Side-chain replacements in a nanobody against a ProQ/FINO family protein

The surface this nanobody covers, on a ProQ/FINO family protein from Enterobacteriaceae, is mostly helical, with a hydrophobic patch beside a stretch rich in arginine and histidine. All structures and outcomes here are computed, not measured, and each effect comes from comparing predicted interfaces.

Target: MKKYSLPGVSAPQHTEAPTQDSSPTAARKPLSKRQRKNRKYHRNWLARLAKMWPQAFDLQNPRPLAVGIMDAIAAELNAMGIGGLGTSRIAVHHHTTRINYLRALAAGGPRYNLHGEPEGEVTAEQQQRAAETLKAIAEKIGMSVNEGEP

Starting nanobody: QVQLVESGGGSVQAGGSLRLSCAASGYSSSNPFLGWFRQAPGKEREGVAALIAGVDPKYYADSVKGRFTVSLDNAKNTVYLQMNSLKPEDTALYYCAAFEIELYGGGVTILRSYWGQGTQVTVSA

Numbering runs sequentially along each chain, without an antibody scheme. At the start, the binder's CDR2 lies along the target's Leu134 to Met143, while CDR3 spans from Ile137 and Ile141 to Arg39 and His42. Each design is compared with the template, meaning the best binder so far.

Design 1. Adding Thr109→Ser to the binder should leave binding about the same. This CDR3 threonine rests against the target's Leu31, whereas serine, a methyl group smaller, finds no lasting partner. The binder's Ser113 also loses a hydrogen bond to the target's Glu149. Neither contact seems to matter much here, and the template stays.

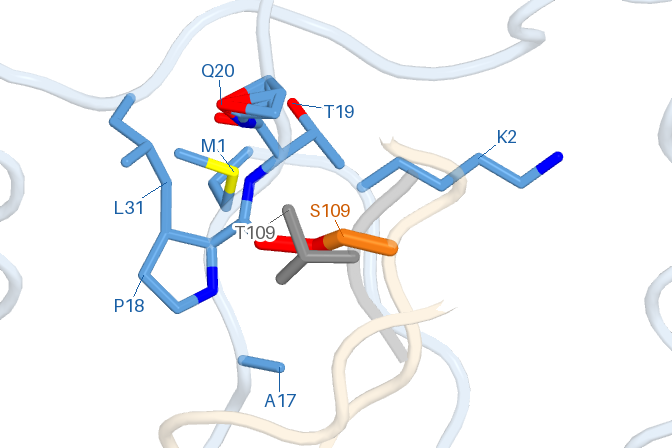
Thr109→Ser with the target's Leu31 and Ala17 to Gln20; old side chains are gray, new ones orange and target residues blue. The close-ups each come from a single predicted structure, whose polar contacts are dashed; a bond that most other predictions lack is treated as absent in the text.

Design 2. Computed against the template, Pro57→Val comes out positive for binding. In CDR2, proline touches only the target's Lys135, while valine reaches Ala131 and Leu134 too. Its branched side chain probably fits this nonpolar helix face better, although the binder's Val55 gives up its own contact with Leu134. This becomes the template.

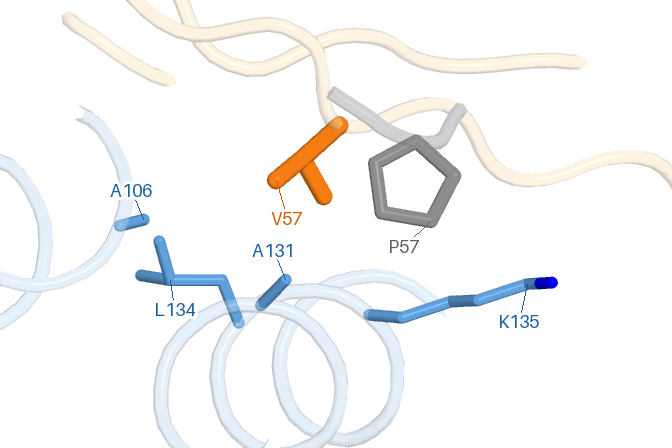
Pro57→Val with the target's Ala131, Leu134 and Lys135, the old binder overlaid on the new pose.

Design 3. For Gly105→Gln, the predicted consequence for complex formation is no real difference. The CDR3 glycine only grazes the target's Lys3, and glutamine makes no consistent contact as the pose shifts. Its amide apparently has nothing to pair with, and it is not kept.

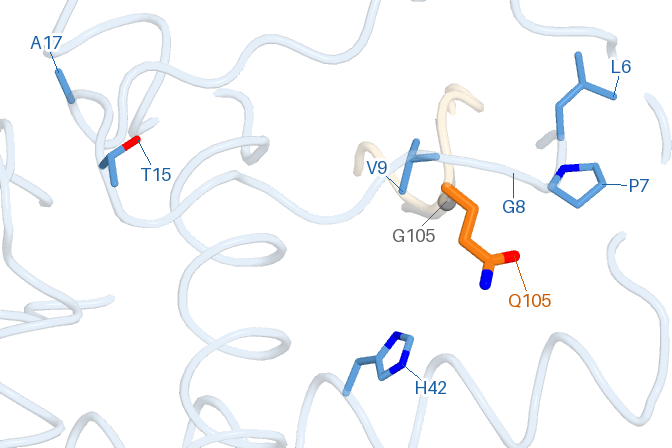
Gly105→Gln with the target's Leu6 to Val9 and His42.

Design 4. Introducing Thr109→Ile should make binding neither tighter nor weaker. Threonine has no stable contact in this template, and the more hydrophobic isoleucine reaches the target's Leu31. The pose moves, however, and the binder's Tyr104 leaves the target's His94, which may cancel any benefit. Threonine stays.

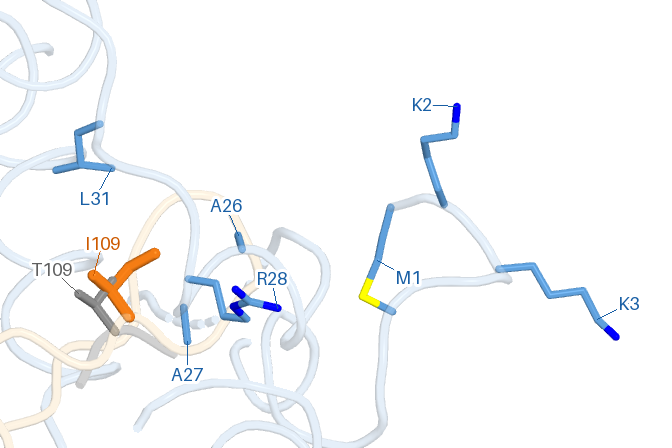
Thr109→Ile with the target's Ala26 to Arg28 and Leu31.

Design 5. With Glu102→Asp/Ile110→Gly, the computed outcome is negative for binding. In the template's CDR3, Glu102 forms a salt bridge with the target's Arg39, and Ile110 leans on the target's Arg28. The variant cannot be placed with confidence, so its contacts are unknown. Aspartate shortens the charge's reach and glycine removes a side chain; either could be responsible, and both are dropped.

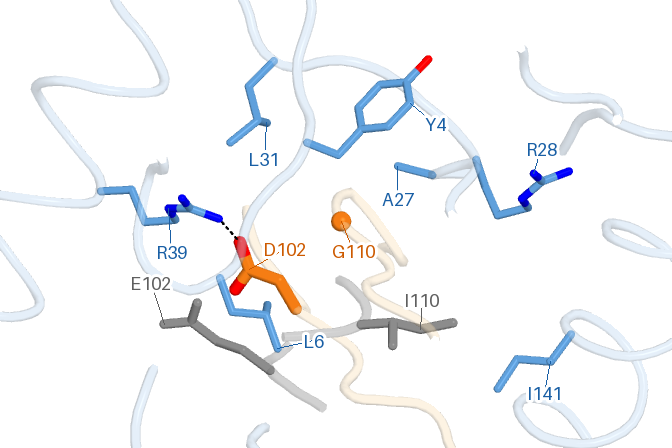
Glu102→Asp/Ile110→Gly with the target's Arg28, Arg39 and Ile141.

Design 6. Phe99→Ser brings a predicted loss in complex formation. This CDR3 phenylalanine covers the target's Ile141 and Val145, and with serine no reliable pose emerges. A small polar side chain probably leaves too much of that hydrophobic surface uncovered, so phenylalanine stays.

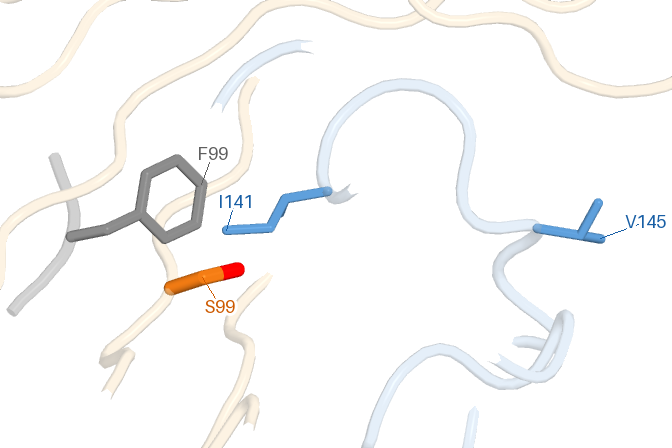
Phe99→Ser with the target's Ile141 and Val145.

Design 7. Putting Phe99→Tyr into the binder should make little difference to binding. Tyrosine keeps the contact with the target's Ile141 but lets go of Val145 in a shifted pose. Taken with the serine result, this suggests that the ring matters and a hydroxyl adds nothing. The template is unchanged.

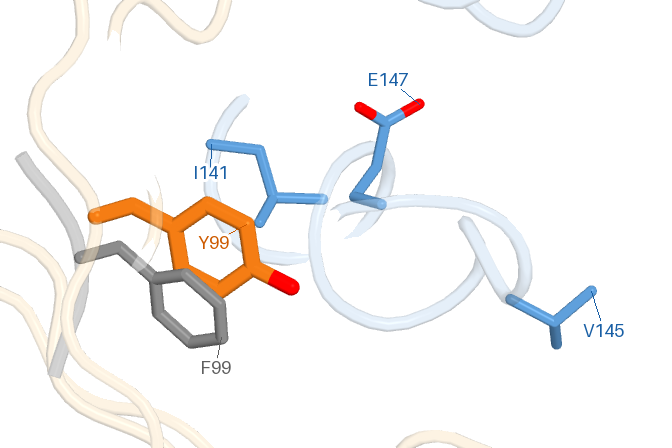
Phe99→Tyr with the target's Ile141, Val145 and Glu147.

Design 8. Compared with the template, Gly105→Leu/Thr109→Ile is computed to be flat for binding. Both CDR3 positions have little contact beforehand. As the pose shifts, leucine meets the target's Gln35 and isoleucine again meets Leu31. Extra contact evidently need not improve an interface, and neither replacement is kept.

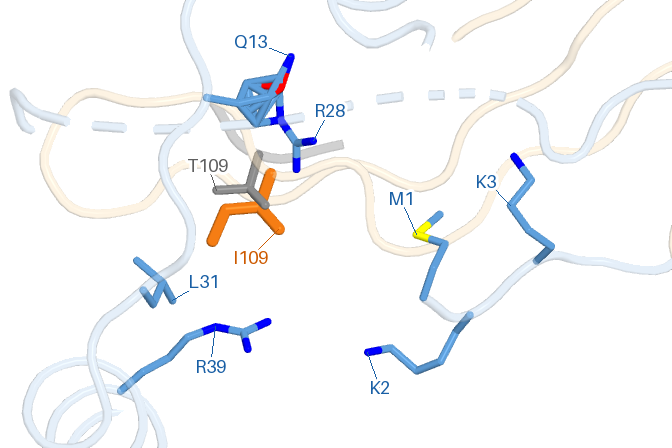
Thr109→Ile with the target's Arg28, Leu31 and Arg39.

Design 9. For Val108→Tyr, the prediction is a large gain in complex formation. The CDR3 valine touches the target's Tyr4, Leu6 and Ile137, with a backbone hydrogen bond to Arg28. In a shifted pose, tyrosine lies between the target's Thr25 to Ala27 loop and its helical Ile137, Lys140 and Ile141, making backbone-to-backbone hydrogen bonds with Ala26 and Arg28. The binder's Glu102 also gains a salt bridge to that arginine, and its Leu103 trades the target's Thr97 for Pro24. The broad ring seems to hold loop and helix together, and this becomes the template.

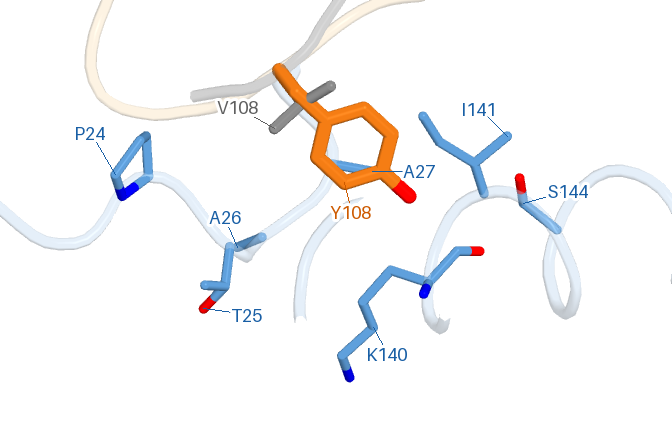
Val108→Tyr with the target's Pro24 to Ala27, Lys140 and Ile141.

Design 10. Adding Gly107→Ile should make binding weaker. The CDR3 glycine skims the target's Pro24, Ala26 and Arg28. Isoleucine settles against Ala27, but the binder loses the Tyr108 backbone bond to Ala26 and the Glu102 salt bridge to Arg28. A branched side chain probably disturbs the close approach of the two backbones, so glycine stays.

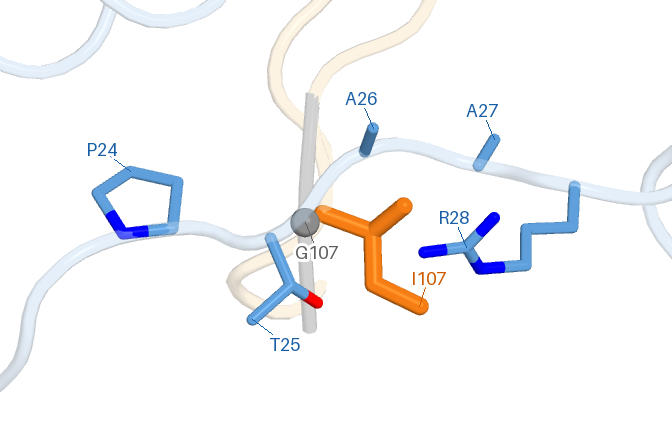
Gly107→Ile with the target's Pro24 to Arg28.

Design 11. Set against the template, Gly107→Ile/Thr109→Ile has a strongly negative computed outcome for binding. Ile107 only brushes the target's Ala27, and position 109 moves from the target's Arg28 to Leu31. The binder's Glu102 loses its salt bridges to both Arg28 and Arg43. The penalty exceeds that of Gly107→Ile alone, suggesting that the second isoleucine adds harm. Neither is kept.

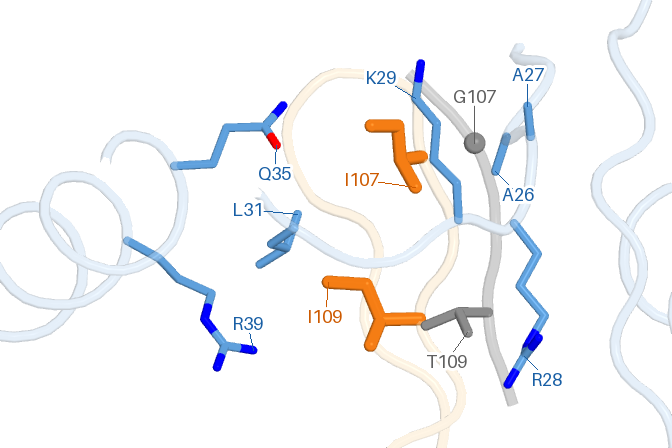
Gly107→Ile/Thr109→Ile with the target's Ala26 to Lys29, Leu31 and Arg39.

Design 12. Thr109→Ile by itself gives a large predicted loss in complex formation. Position 109 again exchanges the target's Arg28 for Leu31, and the same two Glu102 salt bridges disappear. The binder's Tyr104 also loses a hydrogen bond to the Arg39 backbone, and a few new packing contacts do not compensate. This replacement was neutral before Tyr108 arrived, so it probably hurts by disturbing the arrangement that has since formed around Arg28. Threonine stays.

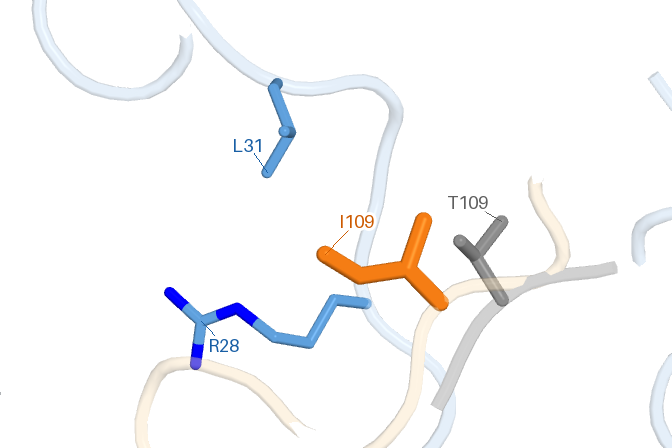
Thr109→Ile with the target's Arg28 and Leu31.

Design 13. Introducing Glu102→Arg should make binding much weaker. The CDR3 glutamate pairs with the target's Arg28, Arg39 and Arg43. Arginine forms none of these bridges and merely grazes the target's His94 and Thr97, while the pose shifts and CDR2 loses contacts. Repulsion within this positive cluster is the likely cause, and glutamate is retained.

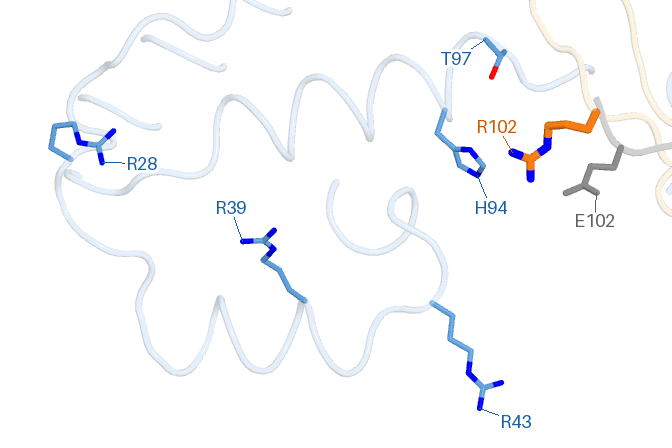
Glu102→Arg with the target's Arg28, Arg39, Arg43, His94 and Thr97.

Design 14. Computed against the template, Asn31→Thr/Phe33→Tyr in CDR1 is positive for binding. Position 31 has no persistent target contact either way. Phe33 touches the target's Ile99, Leu134, Ile137, Ala138 and Ile141, while tyrosine retains only the last two. Elsewhere, the binder's Ser29 gains a hydrogen bond to the target's Gln60, and its Tyr59 reaches Ala138 and Gly142. These mixed changes do not clearly explain the result, and neither replacement can be credited alone. Both enter the template.

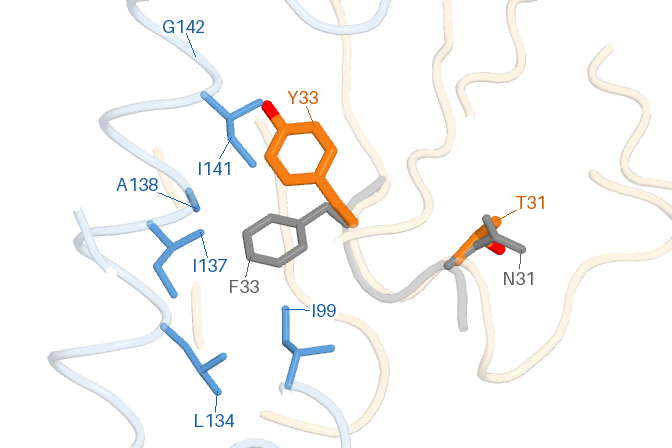
Asn31→Thr/Phe33→Tyr with the target's Ile99, Leu134, Ile137, Ala138 and Ile141.

Design 15. For Val57→Asp/Ile110→Lys, the expected consequence for complex formation is a large loss. Val57 in CDR2 sits on the target's Ala131, Leu134 and Lys135, but aspartate hardly reaches Ala131. Ile110 in CDR3 lies against the target's Ile141 and Glu147, but lysine holds neither, and the pose shifts. Both put a charge where a nonpolar side chain was packed, though their shares of the damage cannot be separated. The template stands.

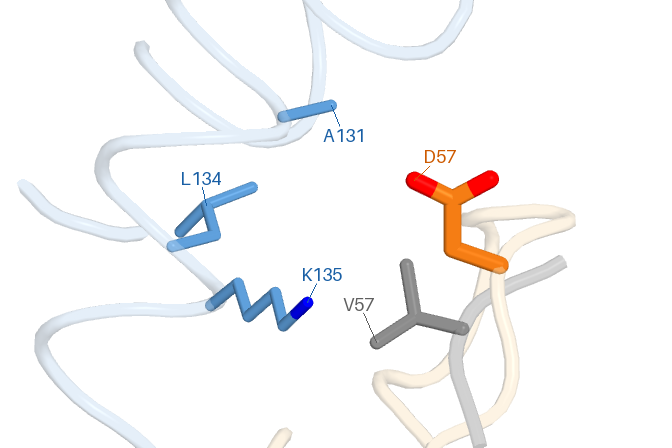
Val57→Asp with the target's Ala131, Leu134 and Lys135.

Design 16. Adding Ile110→Tyr should weaken binding considerably. Tyrosine keeps the target's Ile141, trades Glu147 for Arg28, and forms a hydrogen bond with Ser144. Meanwhile the binder's Glu102 loses its bridge to Arg28, and its Leu103 leaves the target's Pro24. The larger ring may crowd the arginine out of position, so isoleucine stays.

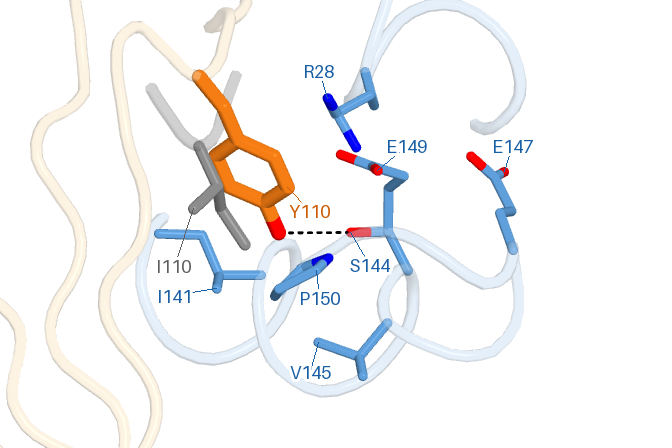
Ile110→Tyr with the target's Arg28, Ile141, Ser144 and Glu147.

Design 17. With Lys58→Glu/Tyr104→His, the computed outcome is strongly negative for binding. Position 58 in CDR2 only skims the target's Lys135 with either charge. Tyr104 in CDR3 nestles against the target's Leu31, Arg39, His42 and His94, with hydrogen bonds to His42, the Arg39 backbone and, through its own backbone, Arg28. Histidine keeps just a faint touch on Arg39 as the pose moves. Losing the tyrosine looks the likelier cause, but it is not tested alone. Both are dropped.

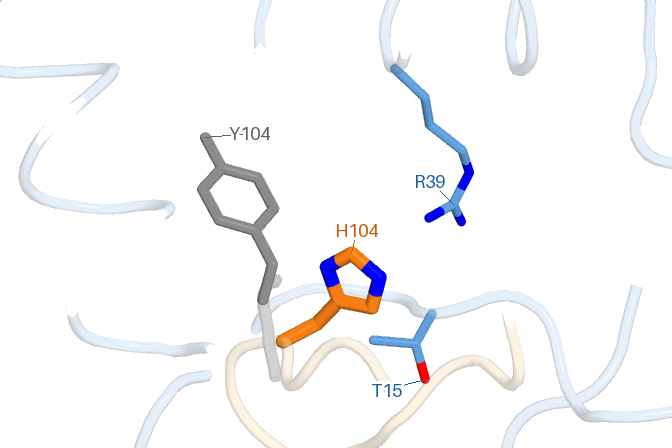
Tyr104→His with the target's Thr15 and Arg39, the old binder overlaid on the new pose.

Design 18. Tyr108→Met leads to a large predicted loss in complex formation. Methionine still reaches the target's Ile137, Lys140 and Ile141, but gives up the packing on Thr25 to Ala27, the backbone bonds to Ala26 and Arg28, and tyrosine's hydrogen bond to Glu147. The binder's Glu102 also loses Arg28. As with valine, hydrophobic character alone seems insufficient to hold both loop and helix, and tyrosine stays.

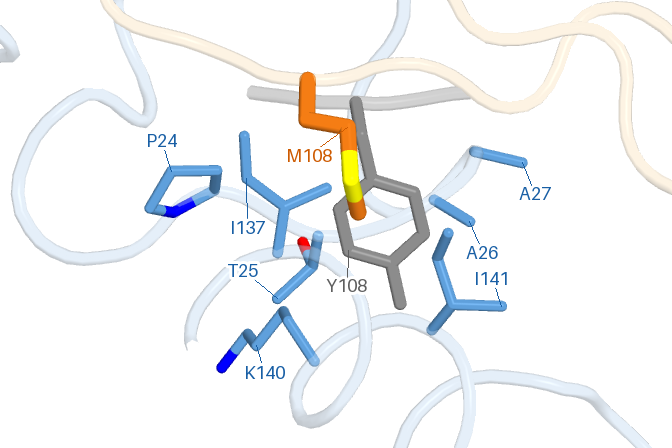
Tyr108→Met with the target's Pro24 to Ala27, Ile137, Lys140 and Ile141.

The best overall is design 14, carrying Asn31→Thr/Phe33→Tyr/Pro57→Val/Val108→Tyr. It is predicted to bind far better than the starting nanobody, with a confidently modelled interface.

Final nanobody: QVQLVESGGGSVQAGGSLRLSCAASGYSSSTPYLGWFRQAPGKEREGVAALIAGVDVKYYADSVKGRFTVSLDNAKNTVYLQMNSLKPEDTALYYCAAFEIELYGGGYTILRSYWGQGTQVTVSA

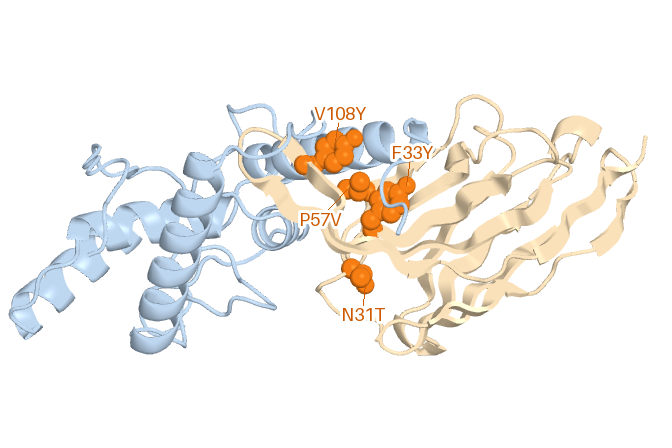
The whole final complex, with the target pale blue, the binder pale orange and side chains that differ from the start as orange spheres.

For this target, the predictions favor a binder whose CDR3 carries much of the interface. They favor tyrosine at 108, spanning the target's Thr25 to Arg28 loop and the helix around Ile141, and glutamate at 102, facing the target's Arg28, Arg39 and Arg43. Tyrosine at 104 appears to suit the neighboring Arg39 and His42, though that evidence comes from a double replacement.

On the hydrophobic side, they favor an aromatic ring at binder position 99 and isoleucine at 110, both over the target's Ile141, and valine at 57 against its Ala131, Leu134 and Lys135. Thr31 and Tyr33 in CDR1 are supported only as a pair, and position 105 shows no preference in the early template where it is tested.

The predictions argue against a positive charge at 102, a small polar residue at 99 and charges placed together at 57 and 110. With Tyr108 present, they also disfavor extra bulk at 107, 109 or 110, where each larger side chain tried alone makes a new contact but costs the salt bridge between the binder's Glu102 and the target's Arg28.